# Mutations in a minibinder against a nuclear transport factor 2 family protein

The target is a nuclear transport factor 2 family protein from Actinomycetes.

Target sequence: MPDDTTAASERTDVDSVLTWYRGMSSQDAKLAMSKFTEDCRYWAVGLTDHGLERYWMTGRDAITDYLSENCTRTDPGKLTYTPLHIGVAGKTVLVECTTDAWFSIGHHYTNRGVYVFDCNDDHDVVEMRPFYDWGPVAAHRRATGWTGAQDI

Starting design of the binder: MKPVYKEILENIEDMTIEELEENMEFVDEEDDKDKEKDAKKGGMTREDYQEAINALIVYTKLSNRAQELKAQ

Predicted complex (target, then binder):
Amino acid sequence: MPDDTTAASERTDVDSVLTWYRGMSSQDAKLAMSKFTEDCRYWAVGLTDHGLERYWMTGRDAITDYLSENCTRTDPGKLTYTPLHIGVAGKTVLVECTTDAWFSIGHHYTNRGVYVFDCNDDHDVVEMRPFYDWGPVAAHRRATGWTGAQDI
Amino acid sequence: MKPVYKEILENIEDMTIEELEENMEFVDEEDDKDKEKDAKKGGMTREDYQEAINALIVYTKLSNRAQELKAQ
């Protein structure tokens, strides 16, 4: 519900997590990050002098900007994150999912992974750790020359 | 998956933009009803998780098709 925070209903952890998928598949990183805390963390991927490496990105706004860059790389309707299975362990939600992207530059990218979301007692996401296959990521970078945000 | 979701998926390619958007609203309403039922029974089962996923998948396919037609 995008209205005020009434006491009549309460959003669950799973609802917050699925909002990320809805947002990203709509190429709307602001929507995707809308259920995250302001100071959340994201286990990101970047290109360094030593190749692809993981690093912590902190802050909803920074993460939104990071994901927004990827969202601009496909024509409308050509970026899809598809959850396949959800597991819940306390306040941690694990989602097996696929990614399918037809990049405007002319590359078809697919991936599969397990994305991990930690939620707080208000059902907001405080940390996200997306694990996926780096082979397709490396192939995508070689095919396109892309050096920017990689969480696709 | 709910039979109504399967029917939507089978017919997406023949829908107009208006029909696609009407079905997106329908899917959101159906999903909201499921969330209310899940809250009343105190949580979600594995089958409930899967139906929430199904709603998202159907919504996304409807939205992607609508965007494809709008770009023509």

The structures here are models, and whether each mutation helps or hurts binding was likewise computed, not confirmed by measurement.

1. Could you describe how the D28H, Y59M, N64D variant is predicted to fare against the target compared with the template, meaning the best design so far (here, the starting design)? It is predicted to fare much worse. In the binder's helix 2, D28 forms a salt bridge with the target's R22, and H28 makes no lasting contact. In helix 3, Y59 lies against R22 and hydrogen-bonds to it, while M59 does neither. D64 keeps N64's hydrogen bond to the target's T80 and its contact with G77. The binder also sits differently, with D31, K35 and D38 now reaching the target's R11. Losing two partners of the positively charged R22 probably hurts, but the three mutations can't be separated. The template stays as it was.

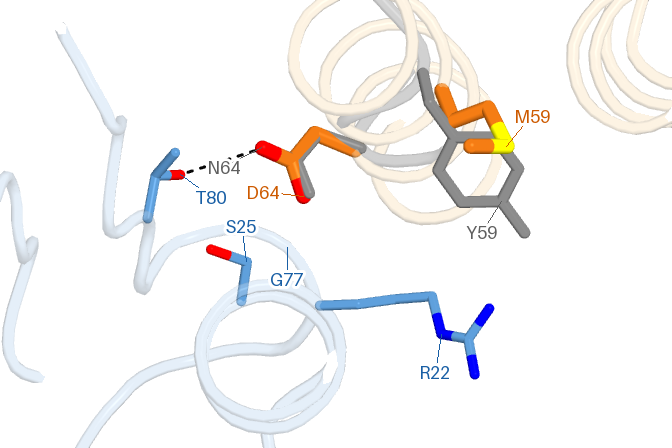
Close-up of N64D and Y59M, with the old side chains in gray, the new ones in orange and the target's R22, S25, G77 and T80 in blue. Throughout, dashed lines are the polar contacts of just the one model drawn; some don't hold up in repeat predictions, and the text doesn't count them.

2. Is binding to the target predicted to be worse or better with Q67R? Better. Position 67 lies near the end of the binder's helix 3. Q67 touches the target's P76 and G77 and hydrogen-bonds to the backbone of G77. R67 keeps P76 but turns to S26 and Q27, touching both and hydrogen-bonding to Q27 and to the backbone of S26. The binder shifts a little, and its A71 now meets P76. Arginine's greater length probably lets it reach this second patch. The mutation is alone here, so the gain belongs to it, and R67 enters the template.

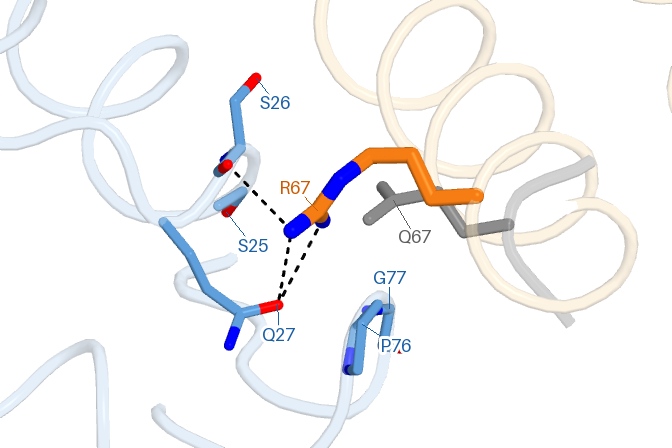
Close-up of Q67R with the target's S25, S26, Q27, P76 and G77.

3. Does the L56S, E68T pair strengthen the predicted binding of the binder to the target? No, binding is predicted to get much weaker. L56, midway along helix 3, nestles against the target's L18, R22 and P83, and S56 only grazes P83. E68, further along the same helix, forms a salt bridge with the target's K78, which T68 cannot replace. Nearby, Y49 loses its contact with I86 and Y59 its hydrogen bond to R22. A small polar serine is probably a poor substitute for leucine's greasy bulk, though the loss of E68's charge may matter too. The template is unchanged.

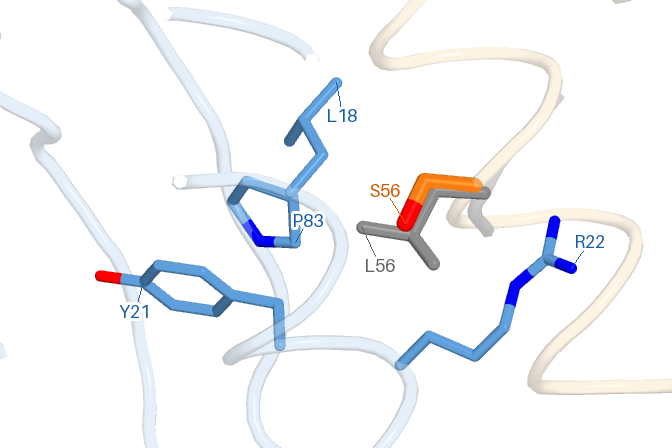
Close-up of L56S with the target's L18, Y21, R22 and P83.

4. Is predicted binding to the target preserved in the L56A, R67Y, E68V variant? No, it's sharply reduced. A56 does little more than brush the target's R22. Y67 still touches Q27 and P76 but loses R67's hydrogen bonds to Q27 and the backbone of S26. V68 gives up the salt bridge with K78 for a contact with P76. The binder's K35, T60 and S63 pick up contacts with R11, R22 and S26, while Y59 and N64 lose hydrogen bonds to R22 and T80. Trading charge and hydrogen bonds for plain contact probably costs binding here, but the blame can't be divided among the three. The template stays.

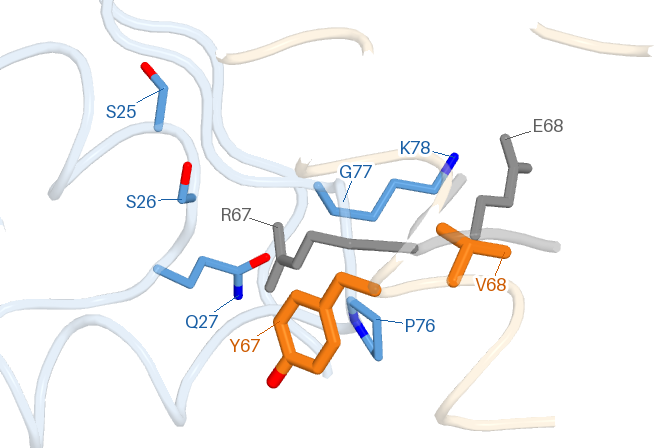
Close-up of R67Y and E68V with the target's S25, S26, Q27, P76, G77 and K78.

5. I'm deciding whether to order the L56A variant of this binder. Is it predicted to bind the target better or worse than the template? Worse, and by a wide margin. L56 touches the target's L18, R22 and P83, and A56 holds on to L18 only. Alanine is probably too small to fill the space that leucine occupies. With nothing else changed, the predicted loss can be pinned on this position. The template keeps L56.

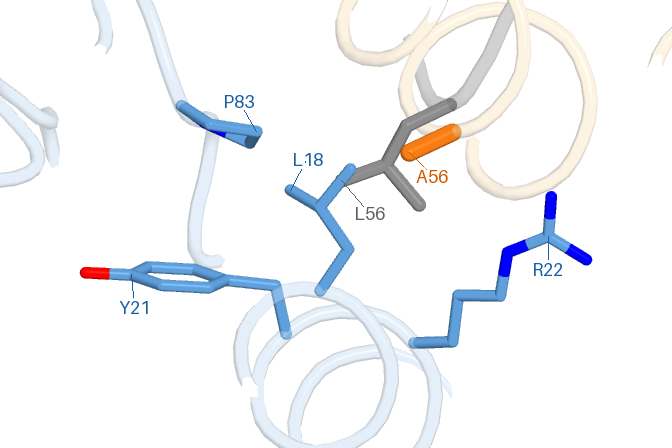
Close-up of L56A with the target's L18, Y21, R22 and P83.

6. Classify the predicted effect of the A52V, T60I pair on interface affinity: enhancing, neutral, or detrimental? Strongly detrimental. Both positions are in helix 3 and both begin with only light contact. A52 skims the target's L18, and V52 does the same. T60 skims S25 and T80, whereas I60 rests more firmly on S25. Nothing in these contacts explains so large a predicted drop, and the two mutations were not tried apart. The template carries on without them.

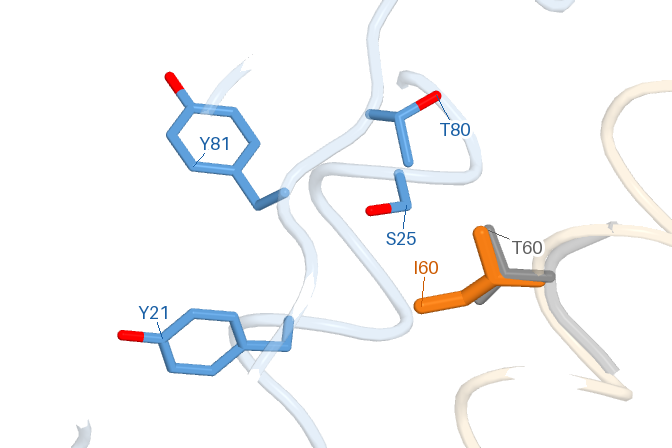
Close-up of T60I with the target's Y21, S25, T80 and Y81.

7. How, is the Q50W, L56I, Y59L variant predicted to fare against the target compared with the template? It fares much worse. Q50, near the start of helix 3, hydrogen-bonds to the backbone of the target's L84, and W50 merely skims L84 and H85. I56 keeps L18 and P83 but loses R22. L59 still leans on R22 without Y59's hydrogen bond. Elsewhere, K35 swaps its salt bridge with the target's D15 for contact with R11, and Y49 gains a hydrogen bond to E10. The lost polar bonds probably outweigh that gain, though no single mutation can be blamed. The template is unchanged.

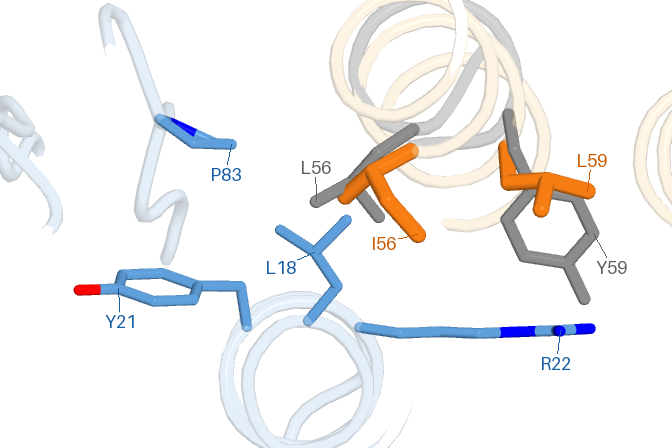
Close-up of L56I and Y59L with the target's L18, Y21, R22 and P83.

8. Is binding to the target predicted to be worse or better with Q50N and I53F together? Much worse. N50 loses the hydrogen bond that Q50 makes to the backbone of the target's L84, probably because asparagine is shorter. F53, one turn along helix 3, keeps I53's contacts with P83, H85 and I86 and adds L18. K35 also meets R11 and Y49 bonds to E10, while I57 loses T82. The extra contacts don't rescue the variant, and which mutation does the harm remains open. The template stays.

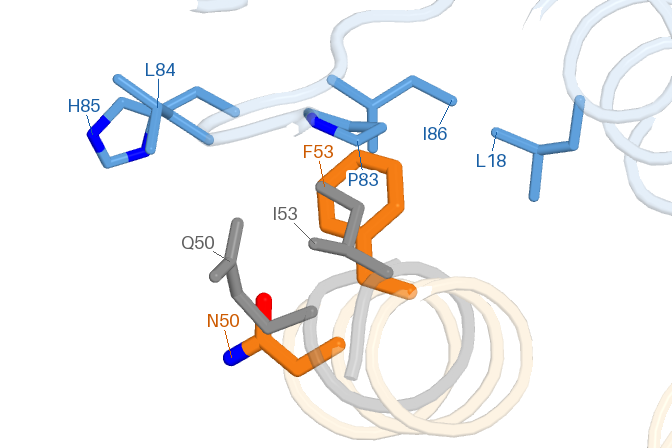
Close-up of I53F and Q50N with the target's L18, P83, L84, H85 and I86.

9. Does the L56A, R67E pair strengthen the predicted binding of the binder to the target? No, binding is predicted to get much weaker. A56 only skims the target's L18 and R22. E67 keeps P76 but loses R67's hydrogen bonds to Q27 and the backbone of S26. D31 gains a salt bridge with R22, K35 touches R11 and Y49 bonds to E10, while Y59 loses its bond to R22. L56A alone is already predicted to cause a large drop, so the small alanine probably accounts for much of this one, and the share due to R67E is unknown. The template is unchanged.

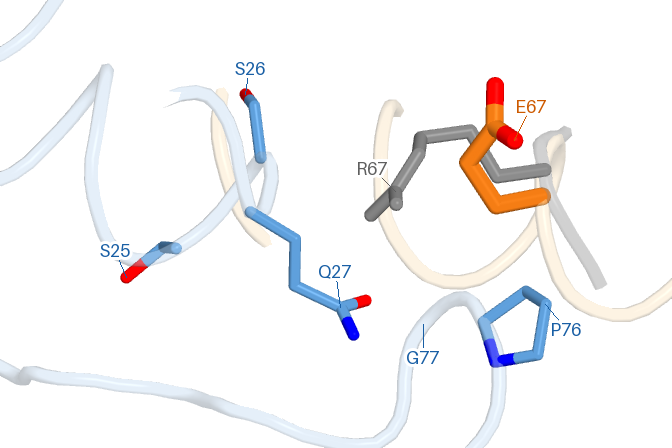
Close-up of R67E with the target's S25, S26, Q27, P76 and G77.

10. Is predicted binding to the target preserved in the D38V, N64Q variant? Preserved and improved. D38, toward the end of helix 2, has no lasting contact, and V38 sits against the target's A7 and R11. Q64 keeps N64's contact with G77 and hydrogen bond to T80, and adds hydrogen bonds to the backbone of S25 and L79. K35 now touches R11 rather than lying along D15, Y49 bonds to E10, and R67 no longer rests on S26. Glutamine's extra length probably helps it reach more partners, but the pair shares the credit. Both mutations join the template.

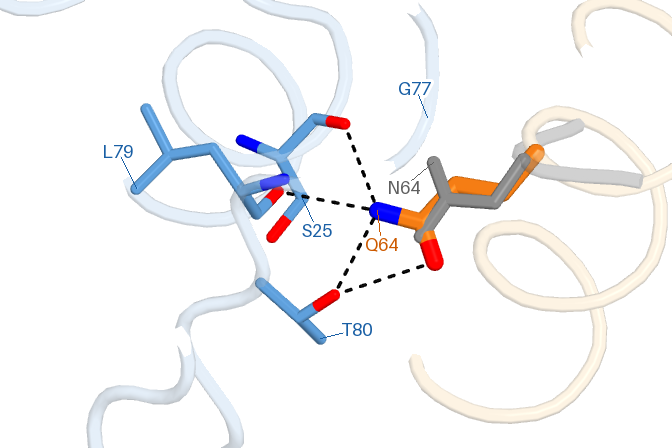
Close-up of N64Q with the target's S25, G77, L79 and T80.

11. I'm deciding whether to order the D31N, K35A, V38P variant. Is it predicted to bind the target better or worse than the template? Worse. All three positions are in helix 2. D31 has a salt bridge with the target's R11 but sits near the like-charged D15, and N31 makes only a hydrogen bond to R11. A35 still touches R11. P38 loses V38's contacts with A7 and R11. In helix 3, T60 and S63 gain S25 and S26, while I53 loses H85 and I57 loses T82. Proline tends to disturb a helix, which may contribute, but the three mutations were not separated. The template stays.

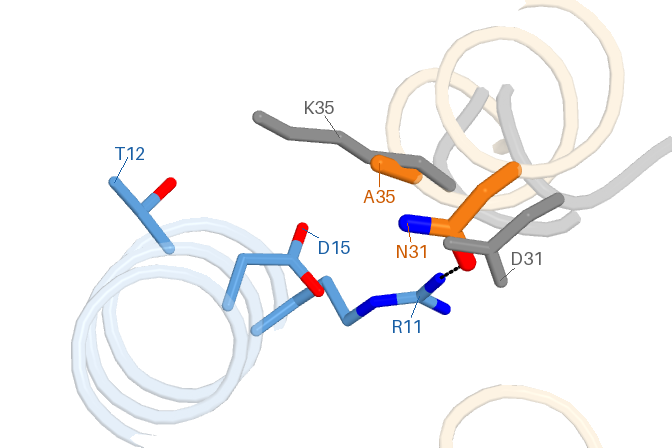
Close-up of K35A and D31N with the target's R11, T12 and D15.

12. Classify the predicted effect of Y49R, Q64S and R67E together on interface affinity: enhancing, neutral, or detrimental? Strongly detrimental. In the template, Y49 touches the target's V14, I86 and V88 and bonds to E10. Q64 bonds to T80 and to the backbone of S25 and L79, and R67 holds S26 and Q27. For the variant, the model finds no placement of the binder reliable enough to read new contacts from. A charged arginine probably suits the greasy V14, I86 and V88 poorly, but the other two mutations may be just as costly. The template is unchanged.

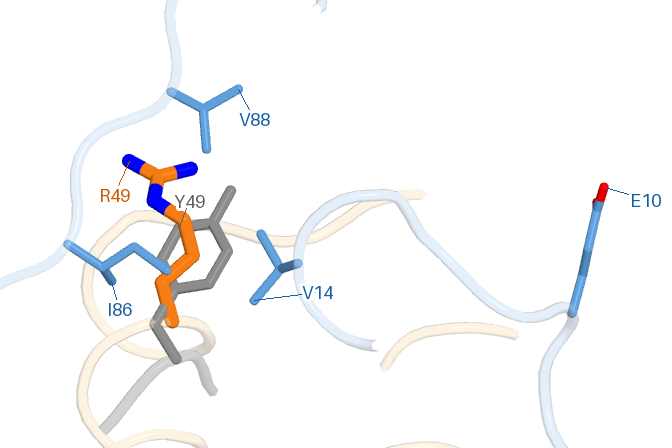
Close-up of Y49R with the target's E10, V14, I86 and V88.

13. How, is the L56Y, S63N, R67M variant predicted to fare against the target compared with the template? It fares better. Y56 gives up L18 but keeps Y21, R22 and P83, and adds hydrogen bonds to S25 and to the backbone of Y21 and Y81. N63 bonds to S26, which S63 only grazes. M67 drops R67's hydrogen bonds yet touches S26, Q27, P76 and G77. Tyrosine probably suits position 56 because it offers both bulk and a polar group, though the three mutations share the credit. All three enter the template.

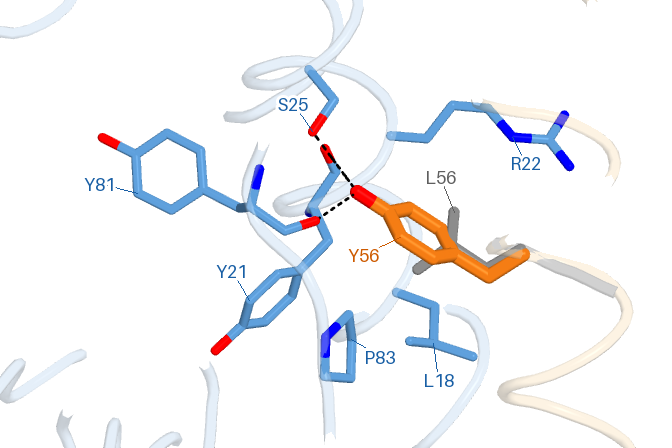
Close-up of L56Y with the target's L18, Y21, R22, S25, Y81 and P83.

14. Is binding to the target predicted to be worse or better with D31W, M44Q and M67T? Much worse. W31 exchanges D31's salt bridge with the target's R11 for a hydrogen bond to D15. M44, in the loop after helix 2, touches A7, E10 and R11 and makes a backbone hydrogen bond to E10, while Q44 only skims V88. T67 keeps P76 and G77 but loses S26 and Q27. The binder shifts, and K35 and V38 come away from R11. Losing the charge pair with R11 probably contributes, but the mutations can't be told apart. The template stays.

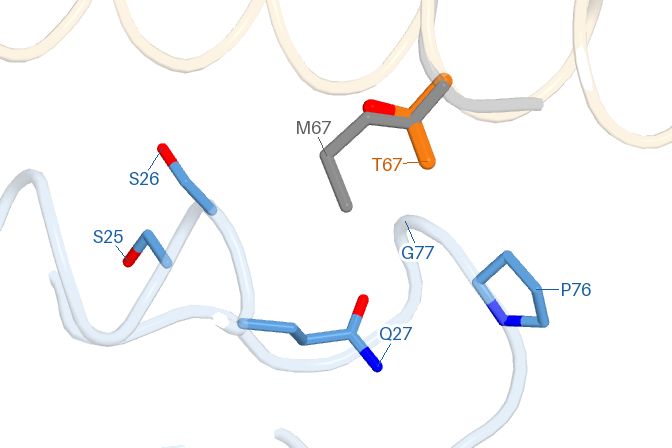
Close-up of M67T with the target's S25, S26, Q27, P76 and G77.

15. Does Y49F strengthen the predicted binding of the binder to the target? No, binding is predicted to stay about the same. F49, near the start of helix 3, keeps Y49's contacts with I86 and V88 but not V14. In helix 2, D31 and K35 lose their contacts with R11, without a visible penalty. Tyrosine's hydroxyl is probably dispensable here. The template keeps Y49.

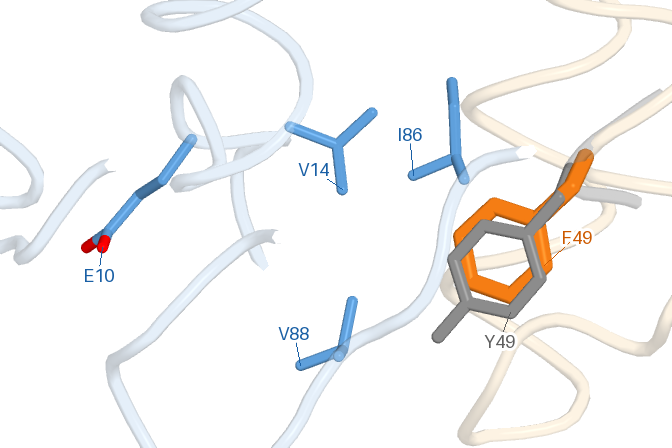
Close-up of Y49F with the target's E10, V14, I86 and V88.

16. Is predicted binding to the target preserved in the Y59F variant? Yes, essentially preserved. In the current template, Y59 lies against the target's R22 without a hydrogen bond, and F59 does the same. The aromatic ring probably matters more than the hydroxyl. The template keeps Y59.

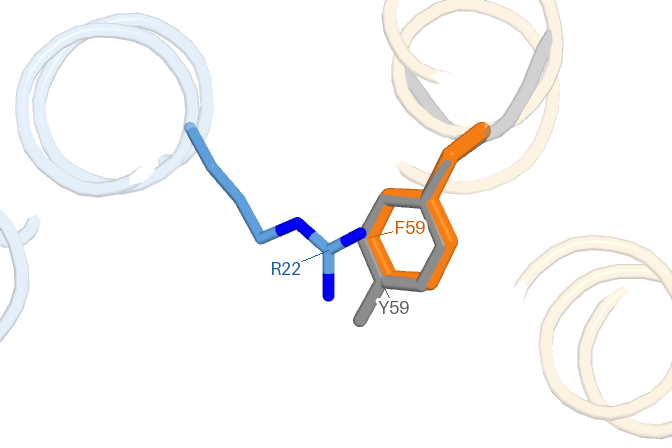
Close-up of Y59F with the target's R22.

17. I'm deciding whether to order the D28Y, G42N, M67Q variant. Is it predicted to bind the target better or worse than the template? Worse. Y28 loses D28's salt bridge with R22. At position 42, in the loop after helix 2, glycine and asparagine alike only skim T6 and A7. Q67 bonds to the backbone of S26 and G77 and touches P76, but gives up M67's broader contact with S26, Q27 and G77. The missing negative charge opposite R22 probably hurts, though M67Q may share the blame. The template is unchanged.

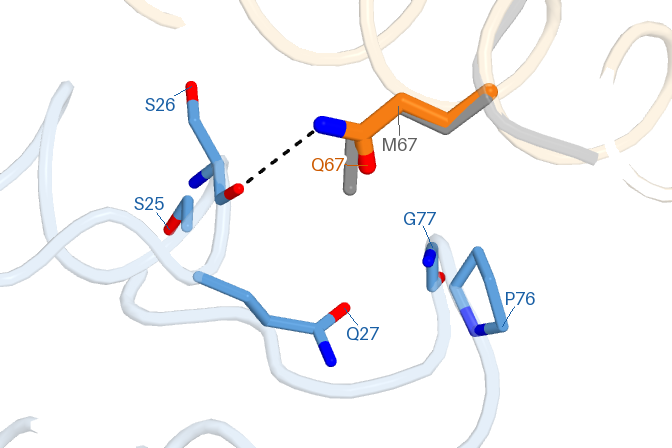
Close-up of M67Q, from the variant with D28Y and G42N, with the target's S25, S26, Q27, P76 and G77.

18. Classify the predicted effect of V38D, Y49I and M67Q together on interface affinity: enhancing, neutral, or detrimental? Detrimental. D38 leaves A7 and R11 and only skims T12. I49 keeps I86 but loses V14 and V88. Q67 keeps P76 and G77 but loses S26 and Q27. M44 gains V14 and Q64 touches T80, while K35 loses its salt bridge with D15, and A39 and K41 lose backbone hydrogen bonds to T5. Less nonpolar contact probably weakens the fit, but no one mutation can be singled out. The template stays.

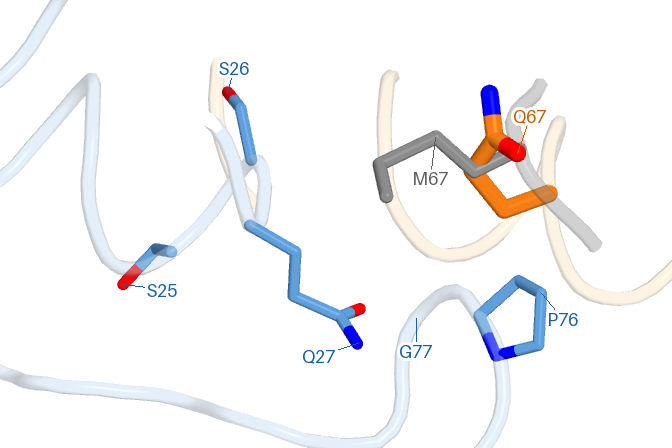
Close-up of M67Q, from the variant with V38D and Y49I, with the target's S25, S26, Q27, P76 and G77.

19. How, is the I57T variant predicted to fare against the target compared with the template? It fares about equally. I57, in helix 3, touches the target's T82, and T57 makes no lasting contact. That single contact probably adds little. The template keeps I57.

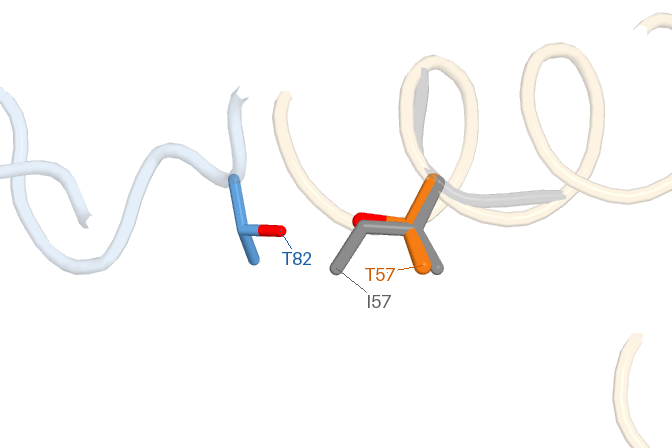
Close-up of I57T with the target's T82.

The best design is therefore the template set by the L56Y, S63N, R67M variant. Relative to the start it carries D38V, L56Y, S63N, N64Q and Q67M, and it is predicted to bind much better.

Final design: MKPVYKEILENIEDMTIEELEENMEFVDEEDDKDKEKVAKKGGMTREDYQEAINAYIVYTKLNQRAMELKAQ

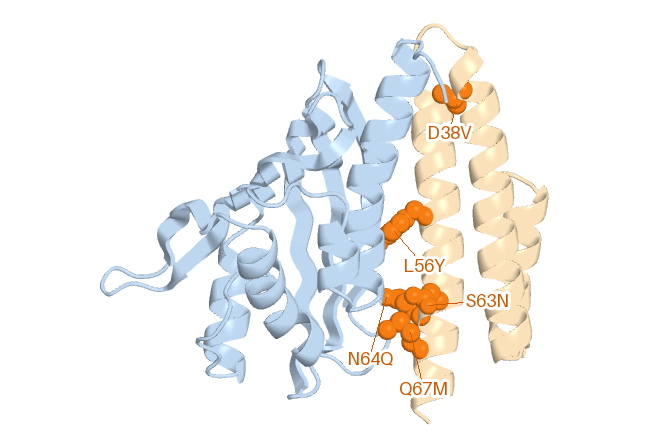
The whole final complex, with the target in pale blue, the binder in pale orange and the side chains that differ from the start as orange spheres.

What does this target want from a binder? The predictions favor a helix 3 that carries most of the interface, with helix 2 adding charges.

Position 56 matters most clearly. It needs bulk against the target's R22 and P83, and tyrosine, which adds hydrogen bonds, appears in the best design. Alanine alone is predicted to be very costly, and serine and isoleucine appear only in losing groups. Position 67 favors a long side chain reaching S26, Q27 and P76. Arginine beats glutamine on its own, and methionine arrives with a winning group. Glutamate, tyrosine, threonine and a return to glutamine all sit in losing groups, so their individual costs are uncertain.

Glutamine at 64 and asparagine at 63 supply hydrogen bonds around S25, S26, L79 and T80, though neither was tested alone. At 49 and 59 an aromatic ring seems to be enough, since phenylalanine does about as well as tyrosine. Position 57 tolerates threonine.

On helix 2, it looks wise to keep acidic residues at 28 and 31, facing R22 and R11, and a nonpolar valine at 38. Glutamine at 50, methionine at 44 and glutamate at 68 also look worth keeping. The evidence for all of these comes from mutations made in groups, so it is suggestive only.

What to avoid, then, is shrinking position 56 and, more tentatively, removing the charges that face R11, R22 and K78, or placing a charge among V14, I86 and V88.